How does a small helical protein grip a surface where greasy and charged groups sit side by side? This site on a DUF3828 domain-containing protein from Gammaproteobacteria combines a hydrophobic loop with strands bearing tyrosines and residues of both charges. A binder has to cover the nonpolar parts without leaving buried polar groups short of partners.

The target's sequence is: MKTFSLVALILLLCSCSAPHHDSTQAVKQFYTSWMTTFTNDVNTPDDTTALMQRYVAKEVIHRLALIQSLYEQAIVGADYFMYAQDYAPEWIPQLRVGKAHPFLGGEKVDVLLGTESTPIHLEVYTRWEEGRWKIYRVRDADKGYEQPIYDAGAITQAEAWSAKIATEYEKY

The starting design, a 67-residue minibinder, is: SEEEVRRMYSAIQKRVAAAGDPDSEAAQVFMVQIDWFLERELKAGRPDDEIMAEAEARADAFIRSLQ

Co-folded model of the target and the binder:
């Protein structure tokens, strides 16, 4: 009789425990690292991939890859995580991450990016996934706008448009 | 109350997980659409019981669509 199997099962069950802290540190570490990759321009794709795998929900990664593969898509009009087309190293020391608040099945975290003169206020939504806090939604709090990466109708329409343009694009 | 909405959300999440593959694109998209619905309606000040009833109806319809 092998007692190791029961002990191994108990240890595996214990490793699936609930989170020990809120998501504020994960959010702060993500945004600090993310801005660093964009302000330097010399980072490798492997750095960006590893960062997303660590801090971003799998479904977001998948959906962003799909959307970015489409010709002339209008779903993600700015960097999904920053809601900005411009960025500068001065944003990093001015990053402020607010308290995490319970929200449905995860947390919501207020994030301030940009500078004092051009602030960007985000709501960052986190969930516990694969033993980590992961970002699964980002919303522009000032405009009350969320880039619609989960809108099935918008995705279908963007796919149809991309297919139409690909044909016309290939003719030229 | 906020606690009642969270309990209902957790129950919907469990029902969706039990009805199919919780990691499927369809299930993930549905749960985020529930997030959007709840956030929008709560901010608009609709009574919680009305919001919860509609969220459960949407979950019922989604689960039926998997069968």
């Amino acid at each position: 009789m092998k007692t190791f199997s029961l002990v191994a099962l108990i240890l595996l069950l214990c490793s699936c425990s609930a989170p020990h802290h809120d998501s504020t540190q994960a959010v702060k570490q993500f945004y600090t690292s993310w801005m660093t990759t964009f302000t330097n321009d010399v980072n490798t794709p492997d750095d960006t991939t590893a960062l997303m795998q660590r801090y971003v929900a799998k479904e977001v990664i998948h959906r962003l890859a799909l959307i970015q593969s489409l010709y002339e898509q209008a779903i993600v009009g700015a960097d999904y995580f920053m809601y900005a087309q411009d960025y500068a190293p001065e944003w990093i020391p001015q990053l402020r991450v607010g308290k995490a608040h319970p929200f449905l099945g995860g947390e919501k975290v207020d994030v301030l990016l940009g500078t004092e003169s051009t602030p960007i206020h985000l709501e960052v939504y986190t969930r516990w996934e694969e033993g980590r806090w992961k970002i699964y939604r980002v919303r522009d709090a000032d405009k009350g706008y969320e880039q619609p990466i989960y809108d099935a109708g918008a995705i279908t329409q963007a796919e149809a448009w991309s297919a139409k343009i690909a044909t016309e694009y290939e003719k030229y | 109350s906020e606690e009642e909405v969270r309990r209902m959300y957790s129950a919907i999440q469990k029902r969706v997980a039990a009805a199919g593959d919780p990691d499927s694109e369809a299930a993930q998209v549905f749960m985020v659409q529930i997030d959007w619905f709840l956030e929008r309606e709560l901010k608009a000040g609709r009574p919680d019981d009305e919001i919860m009833a509609e969220a459960e109806a949407r979950a019922d319809a989604f689960i039926r669509s998997l069968q």

All structures here are computed, and every change in binding is a prediction rather than a measurement. Each candidate adds one mutation to the current lead, which at first is the starting design.

What happens with leucine in place of Gln33, a residue on the binder's second helix that hydrogen-bonds to the backbone of target Tyr150? The candidate underperforms the start by a wide margin in silico and is set aside. No reliable pose emerges, but leucine's side chain cannot form that hydrogen bond, which may account for the loss.

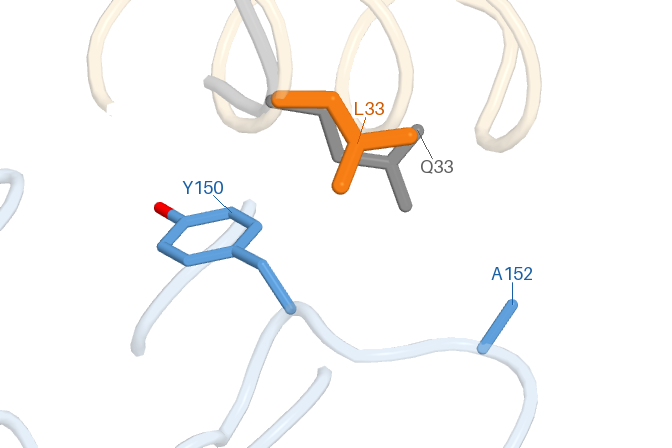
Leucine in place of Gln33 is overlaid on the earlier pose near target Tyr150 and Ala152, with the old side chain gray, the new one orange and target residues blue. Each close-up shows one of several predicted models, with close polar atoms joined by dashes; the text follows the consensus of the predictions, so the two can differ.

On the binder's first helix, Val5 only grazes target Leu104, so what does glycine in place of Val5 do? It far outperforms the start in silico and becomes the current lead. Glycine also just grazes Leu104, but contacts change elsewhere: binder Glu2 settles against target Pro102, and binder Val29 against Arg63 and Tyr150. Binder Glu25 no longer sits close to the like charge of Glu59, although a hydrogen bond to target Arg127 and a salt bridge to Lys108 are lost. Removing bulk may let the helices seat differently, since the local contact does not explain the gain.

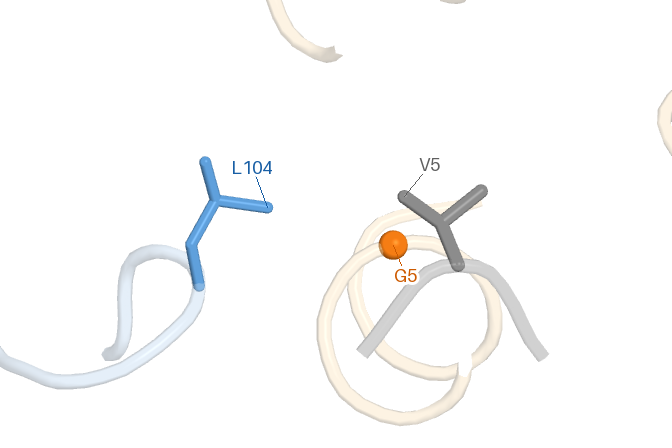
Glycine in place of Val5 is shown beside target Leu104.

How about phenylalanine in place of Gly5, at that same glancing contact with Leu104? In silico, this candidate severely underperforms the current lead, and Gly5 stays. Its placement on the target is uncertain, but the results for valine, glycine and phenylalanine together suggest that bulk is unwelcome here.

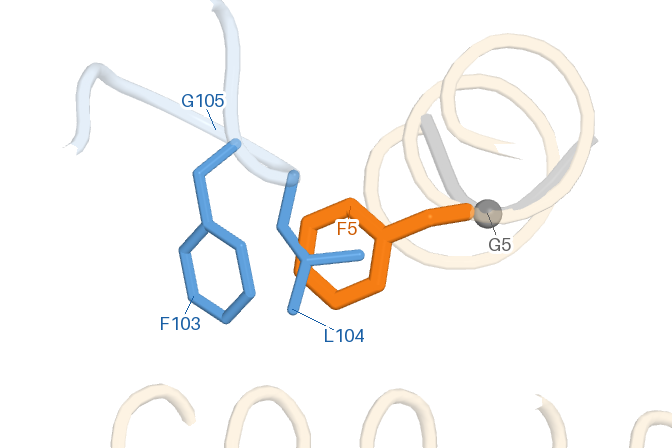
Phenylalanine in place of Gly5 is overlaid on the earlier pose near target Phe103, Leu104 and Gly105.

Binder Trp36, on the second helix, lies against target Glu146 and Tyr150 and hydrogen-bonds to the glutamate. What follows from isoleucine in place of Trp36? The candidate outperforms the current lead in silico and takes over, carrying both Gly5 and Ile36. Isoleucine gives up Glu146 and rests against Arg137 and Tyr150. Meanwhile, binder Asp35 gains a hydrogen bond to the backbone of target Gly105, and binder Glu39 regains its salt bridge to Lys108, though Glu25 loses its own to Arg63. The smaller side chain probably lets the neighboring acids fit their partners better.

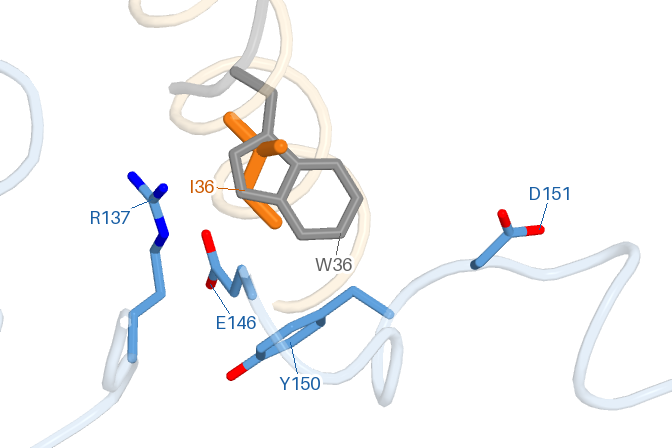
Isoleucine in place of Trp36 appears with target Arg137, Glu146, Tyr150 and Asp151.

Does histidine in place of Gln28 matter, given that this second-helix glutamine now only brushes target Glu59 and Arg127? The two designs perform about equally in silico, so Gln28 is kept. Histidine does hydrogen-bond to Arg127, but such a bond may do little more than replace bonds to water.

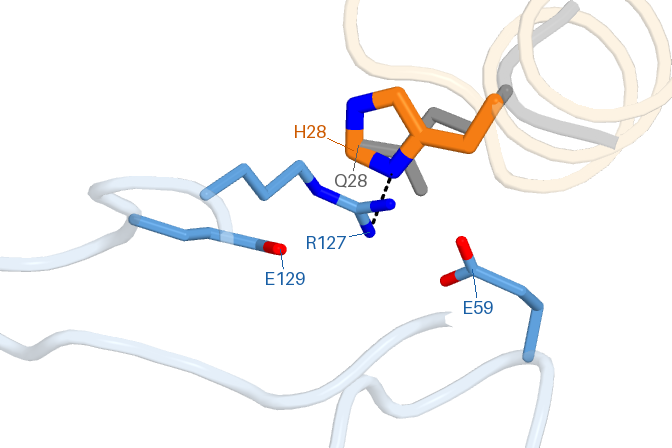
Histidine in place of Gln28 is drawn with target Glu59, Arg127 and Glu129.

A turn earlier on that helix, Glu25 touches target Glu59 and His62 and hydrogen-bonds to the histidine. How does isoleucine in place of Glu25 fare? It roughly matches the current lead in silico and is not adopted. Isoleucine leans on Lys58 and His62, and the backbone of binder Asp23 bonds to Lys58, while Asp35 loses its bond to Gly105. The gains and losses appear to cancel.

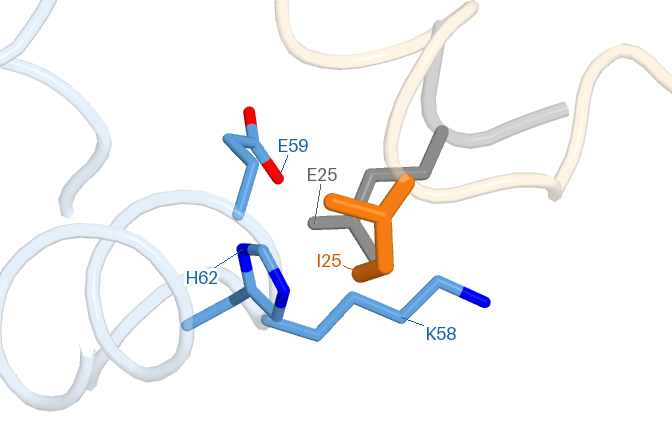
Isoleucine in place of Glu25 is shown with target Lys58, Glu59 and His62.

What of glutamine in place of Val32, which sits on the second helix against target Tyr136, Arg137 and Tyr150? This mutation underperforms heavily in silico, and valine remains. With no dependable pose to inspect, the likely explanation is that a longer, polar side chain suits this space between aromatic rings less well than a compact hydrocarbon.

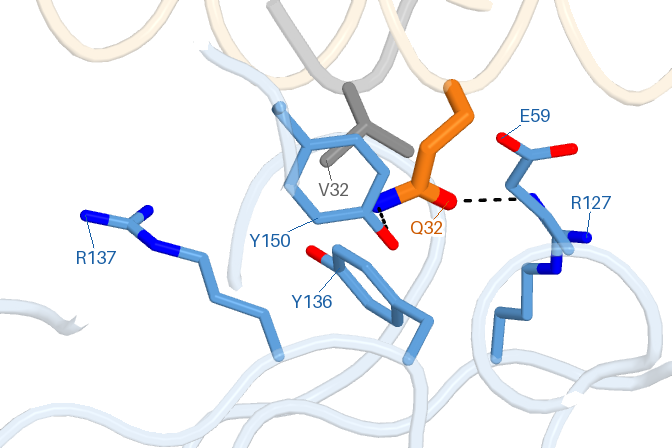
Glutamine in place of Val32 appears among target Glu59, Arg127, Tyr136, Arg137 and Tyr150.

Binder Asp35, a turn further along, touches target Leu104, hydrogen-bonds to Tyr136 and the Gly105 backbone, and forms a salt bridge with Arg137. What does tyrosine in place of Asp35 bring? The candidate greatly underperforms in silico and is dropped. The ring contacts Phe103, Leu104 and Arg137, but aspartate's polar links are gone and the binder shifts position. Added nonpolar surface apparently cannot make up for them.

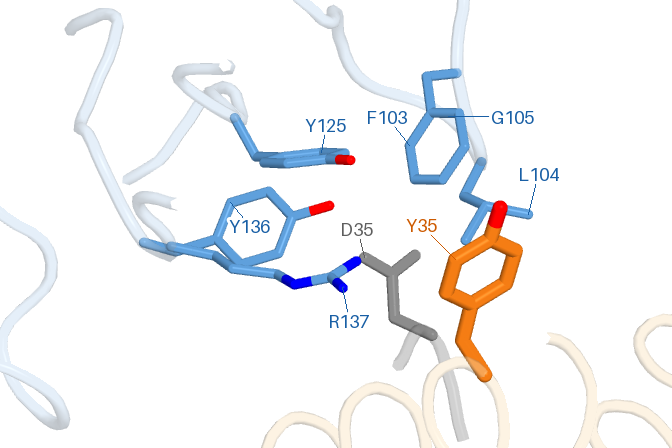
Tyrosine in place of Asp35 is drawn with target Phe103, Leu104, Gly105, Tyr125, Tyr136 and Arg137.

Glu39, also on the binder's second helix, has mixed company. It forms salt bridges with target Lys108 and Arg137, hydrogen-bonds to Tyr125 and touches Phe103, yet lies near the negative Glu123 and Glu146. How does valine in place of Glu39 compare? It underperforms sharply in silico, leaving the current lead unchanged. The complex cannot be modelled with confidence, but the result suggests that glutamate's attractions outweigh the nearby repulsion.

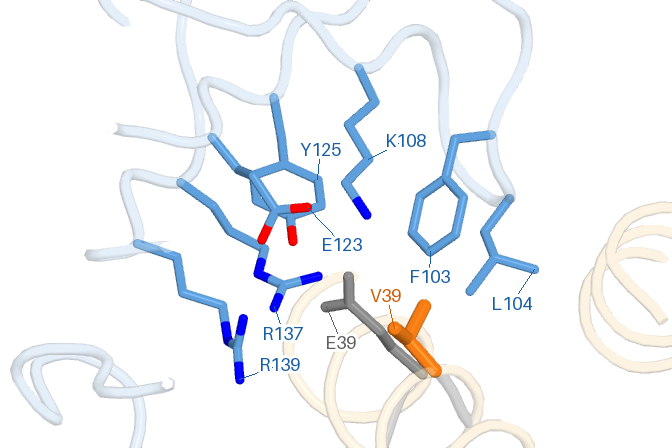
Valine in place of Glu39 is overlaid on the earlier pose near target residues including Lys108, Glu123, Tyr125 and Arg137.

Back on the first helix, Tyr9 covers Leu104 and Gly105 of the target's loop. What is the effect of isoleucine in place of Tyr9? The candidate underperforms in silico, so tyrosine is retained. Isoleucine still meets Leu104 but not Gly105, perhaps because a branched chain cannot spread over the loop as a flat ring does.

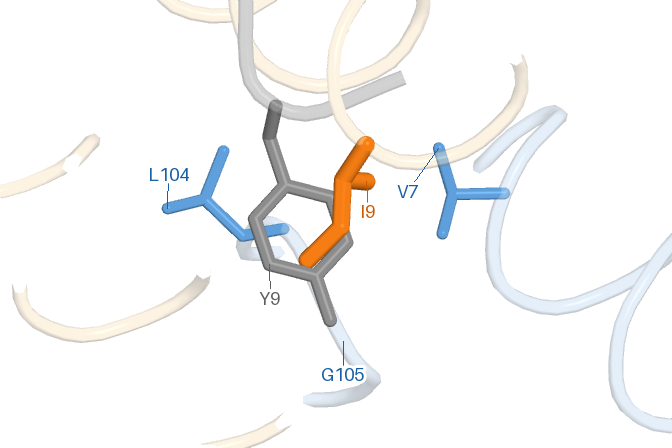
Isoleucine in place of Tyr9 is shown with target Val7, Leu104 and Gly105.

And leucine in place of Tyr9, over the same Leu104 and Gly105? This one underperforms the current lead by a large margin in silico and is also discarded. Leucine keeps only the Leu104 contact, and binder Asp35 loses its hydrogen bond to Gly105. That knock-on loss may explain the steeper fall.

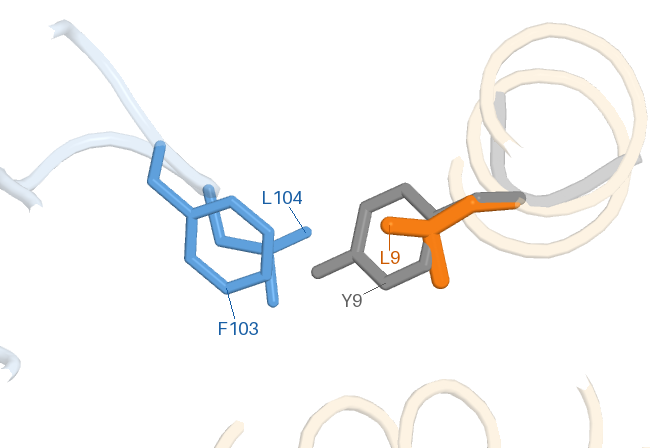
Leucine in place of Tyr9 appears near target Phe103 and Leu104, with the old binder overlaid on the new pose.

What does isoleucine in place of Glu39 do, where the glutamate pairs with target Lys108, Arg137 and Tyr125? In silico it underperforms badly, and Glu39 stays. No trustworthy pose is found. Isoleucine is larger than valine but equally unable to form salt bridges, which points to lost polar chemistry as the shared problem.

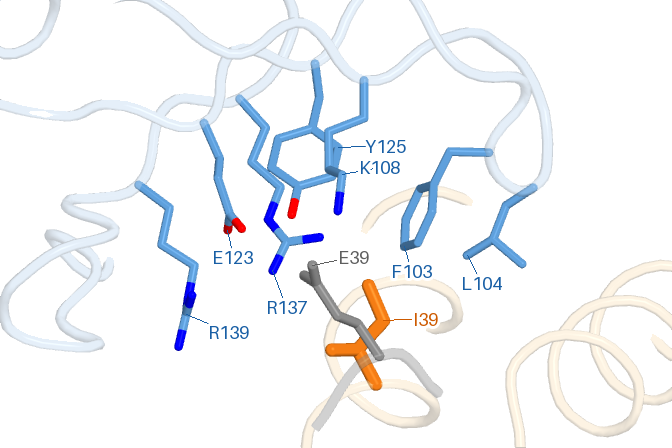
Isoleucine in place of Glu39 is drawn with target residues including Phe103, Lys108, Tyr125 and Arg137.

Arg6, on the binder's first helix, rests against target Leu104. Does lysine in place of Arg6 change anything? The candidate comes out about level in silico, and arginine is kept. Lysine only skims Pro102 and Leu104, so arginine's closer contact seems to contribute little.

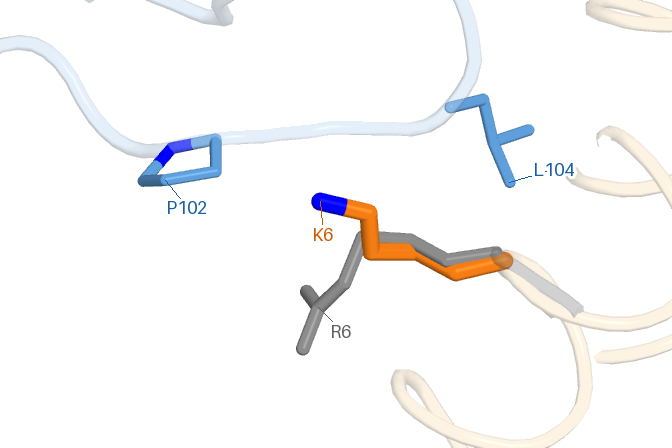
Lysine in place of Arg6 is shown beside target Pro102 and Leu104.

How does the binder respond to phenylalanine in place of Asp35, the acid linked to target Gly105, Tyr136 and Arg137? It strongly underperforms the current lead in silico, so the mutation is not carried forward. Like tyrosine, phenylalanine lies against Phe103, Leu104 and Arg137 in a shifted pose, and binder Tyr9 slips off Gly105. Lost charge and added bulk may both contribute.

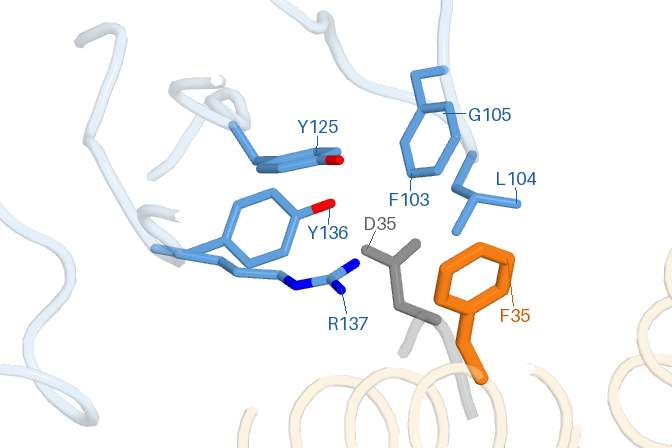
Phenylalanine in place of Asp35 appears with target Phe103, Leu104, Gly105, Tyr125, Tyr136 and Arg137.

Near the start of the first helix, Glu2 hardly reaches target Pro102. What comes of valine in place of Glu2? Performance in silico is essentially unchanged, and the current lead stands. Valine makes only faint contact with Pro102 and Leu104, while binder Leu38 comes to rest on Leu104. The position is probably too peripheral for this swap to matter.

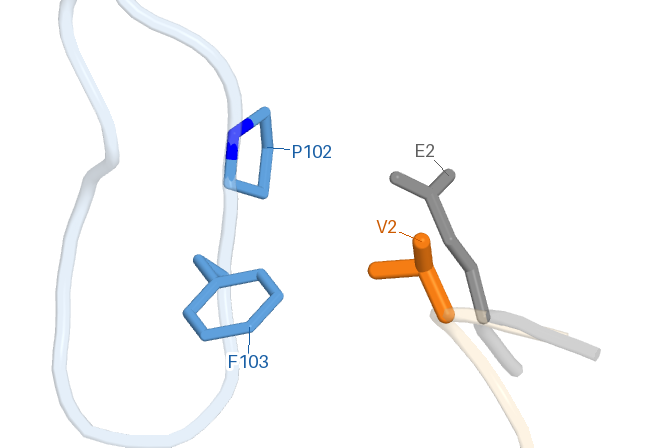
Valine in place of Glu2 is drawn near target Pro102 and Phe103.

What about glutamate in place of Asp35, lengthening the side chain that bonds to target Gly105, Tyr136 and Arg137? It performs on a par with the current lead in silico, so aspartate stays. Glutamate preserves those hydrogen bonds and the salt bridge, and also touches Phe103. Set beside the aromatic replacements, this suggests that the carboxylate matters more than its exact reach.

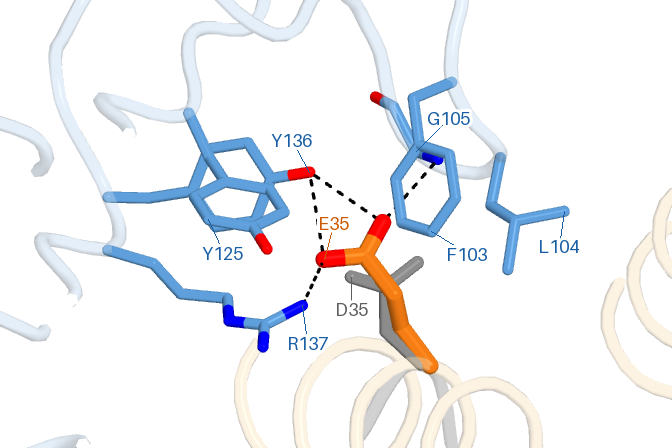
Glutamate in place of Asp35 is shown near target residues including Gly105, Tyr136 and Arg137, with the old binder overlaid on the new pose.

The best design of the series has glycine in place of Val5 and isoleucine in place of Trp36, and it far outperforms the start in silico. Its sequence is: SEEEGRRMYSAIQKRVAAAGDPDSEAAQVFMVQIDIFLERELKAGRPDDEIMAEAEARADAFIRSLQ

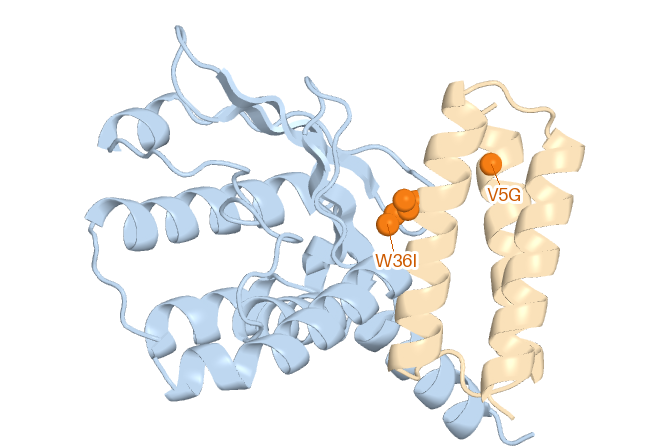
The whole final complex shows the target in pale blue and the binder in pale orange, with the side chains that differ from the start as orange spheres.

Against this target, the predictions favor a second helix that interleaves acids with compact hydrophobic residues. Binder position 35 calls for aspartate or glutamate to engage target Gly105, Tyr136 and Arg137, and position 39 for glutamate to meet Lys108, Tyr125 and Arg137. Valine at 32 and isoleucine at 36 suit the surface around Arg137 and Tyr150, while glutamine at 33 bonds to the Tyr150 backbone. On the first helix, they favor tyrosine at 9 across the target's Leu104 loop and glycine at 5.

Binder positions 2, 6, 25 and 28 each tolerate the one replacement tried. The predictions argue against aromatic rings at 35, aliphatic side chains at 9, 33 or 39, a longer polar residue at 32, and bulk at 5.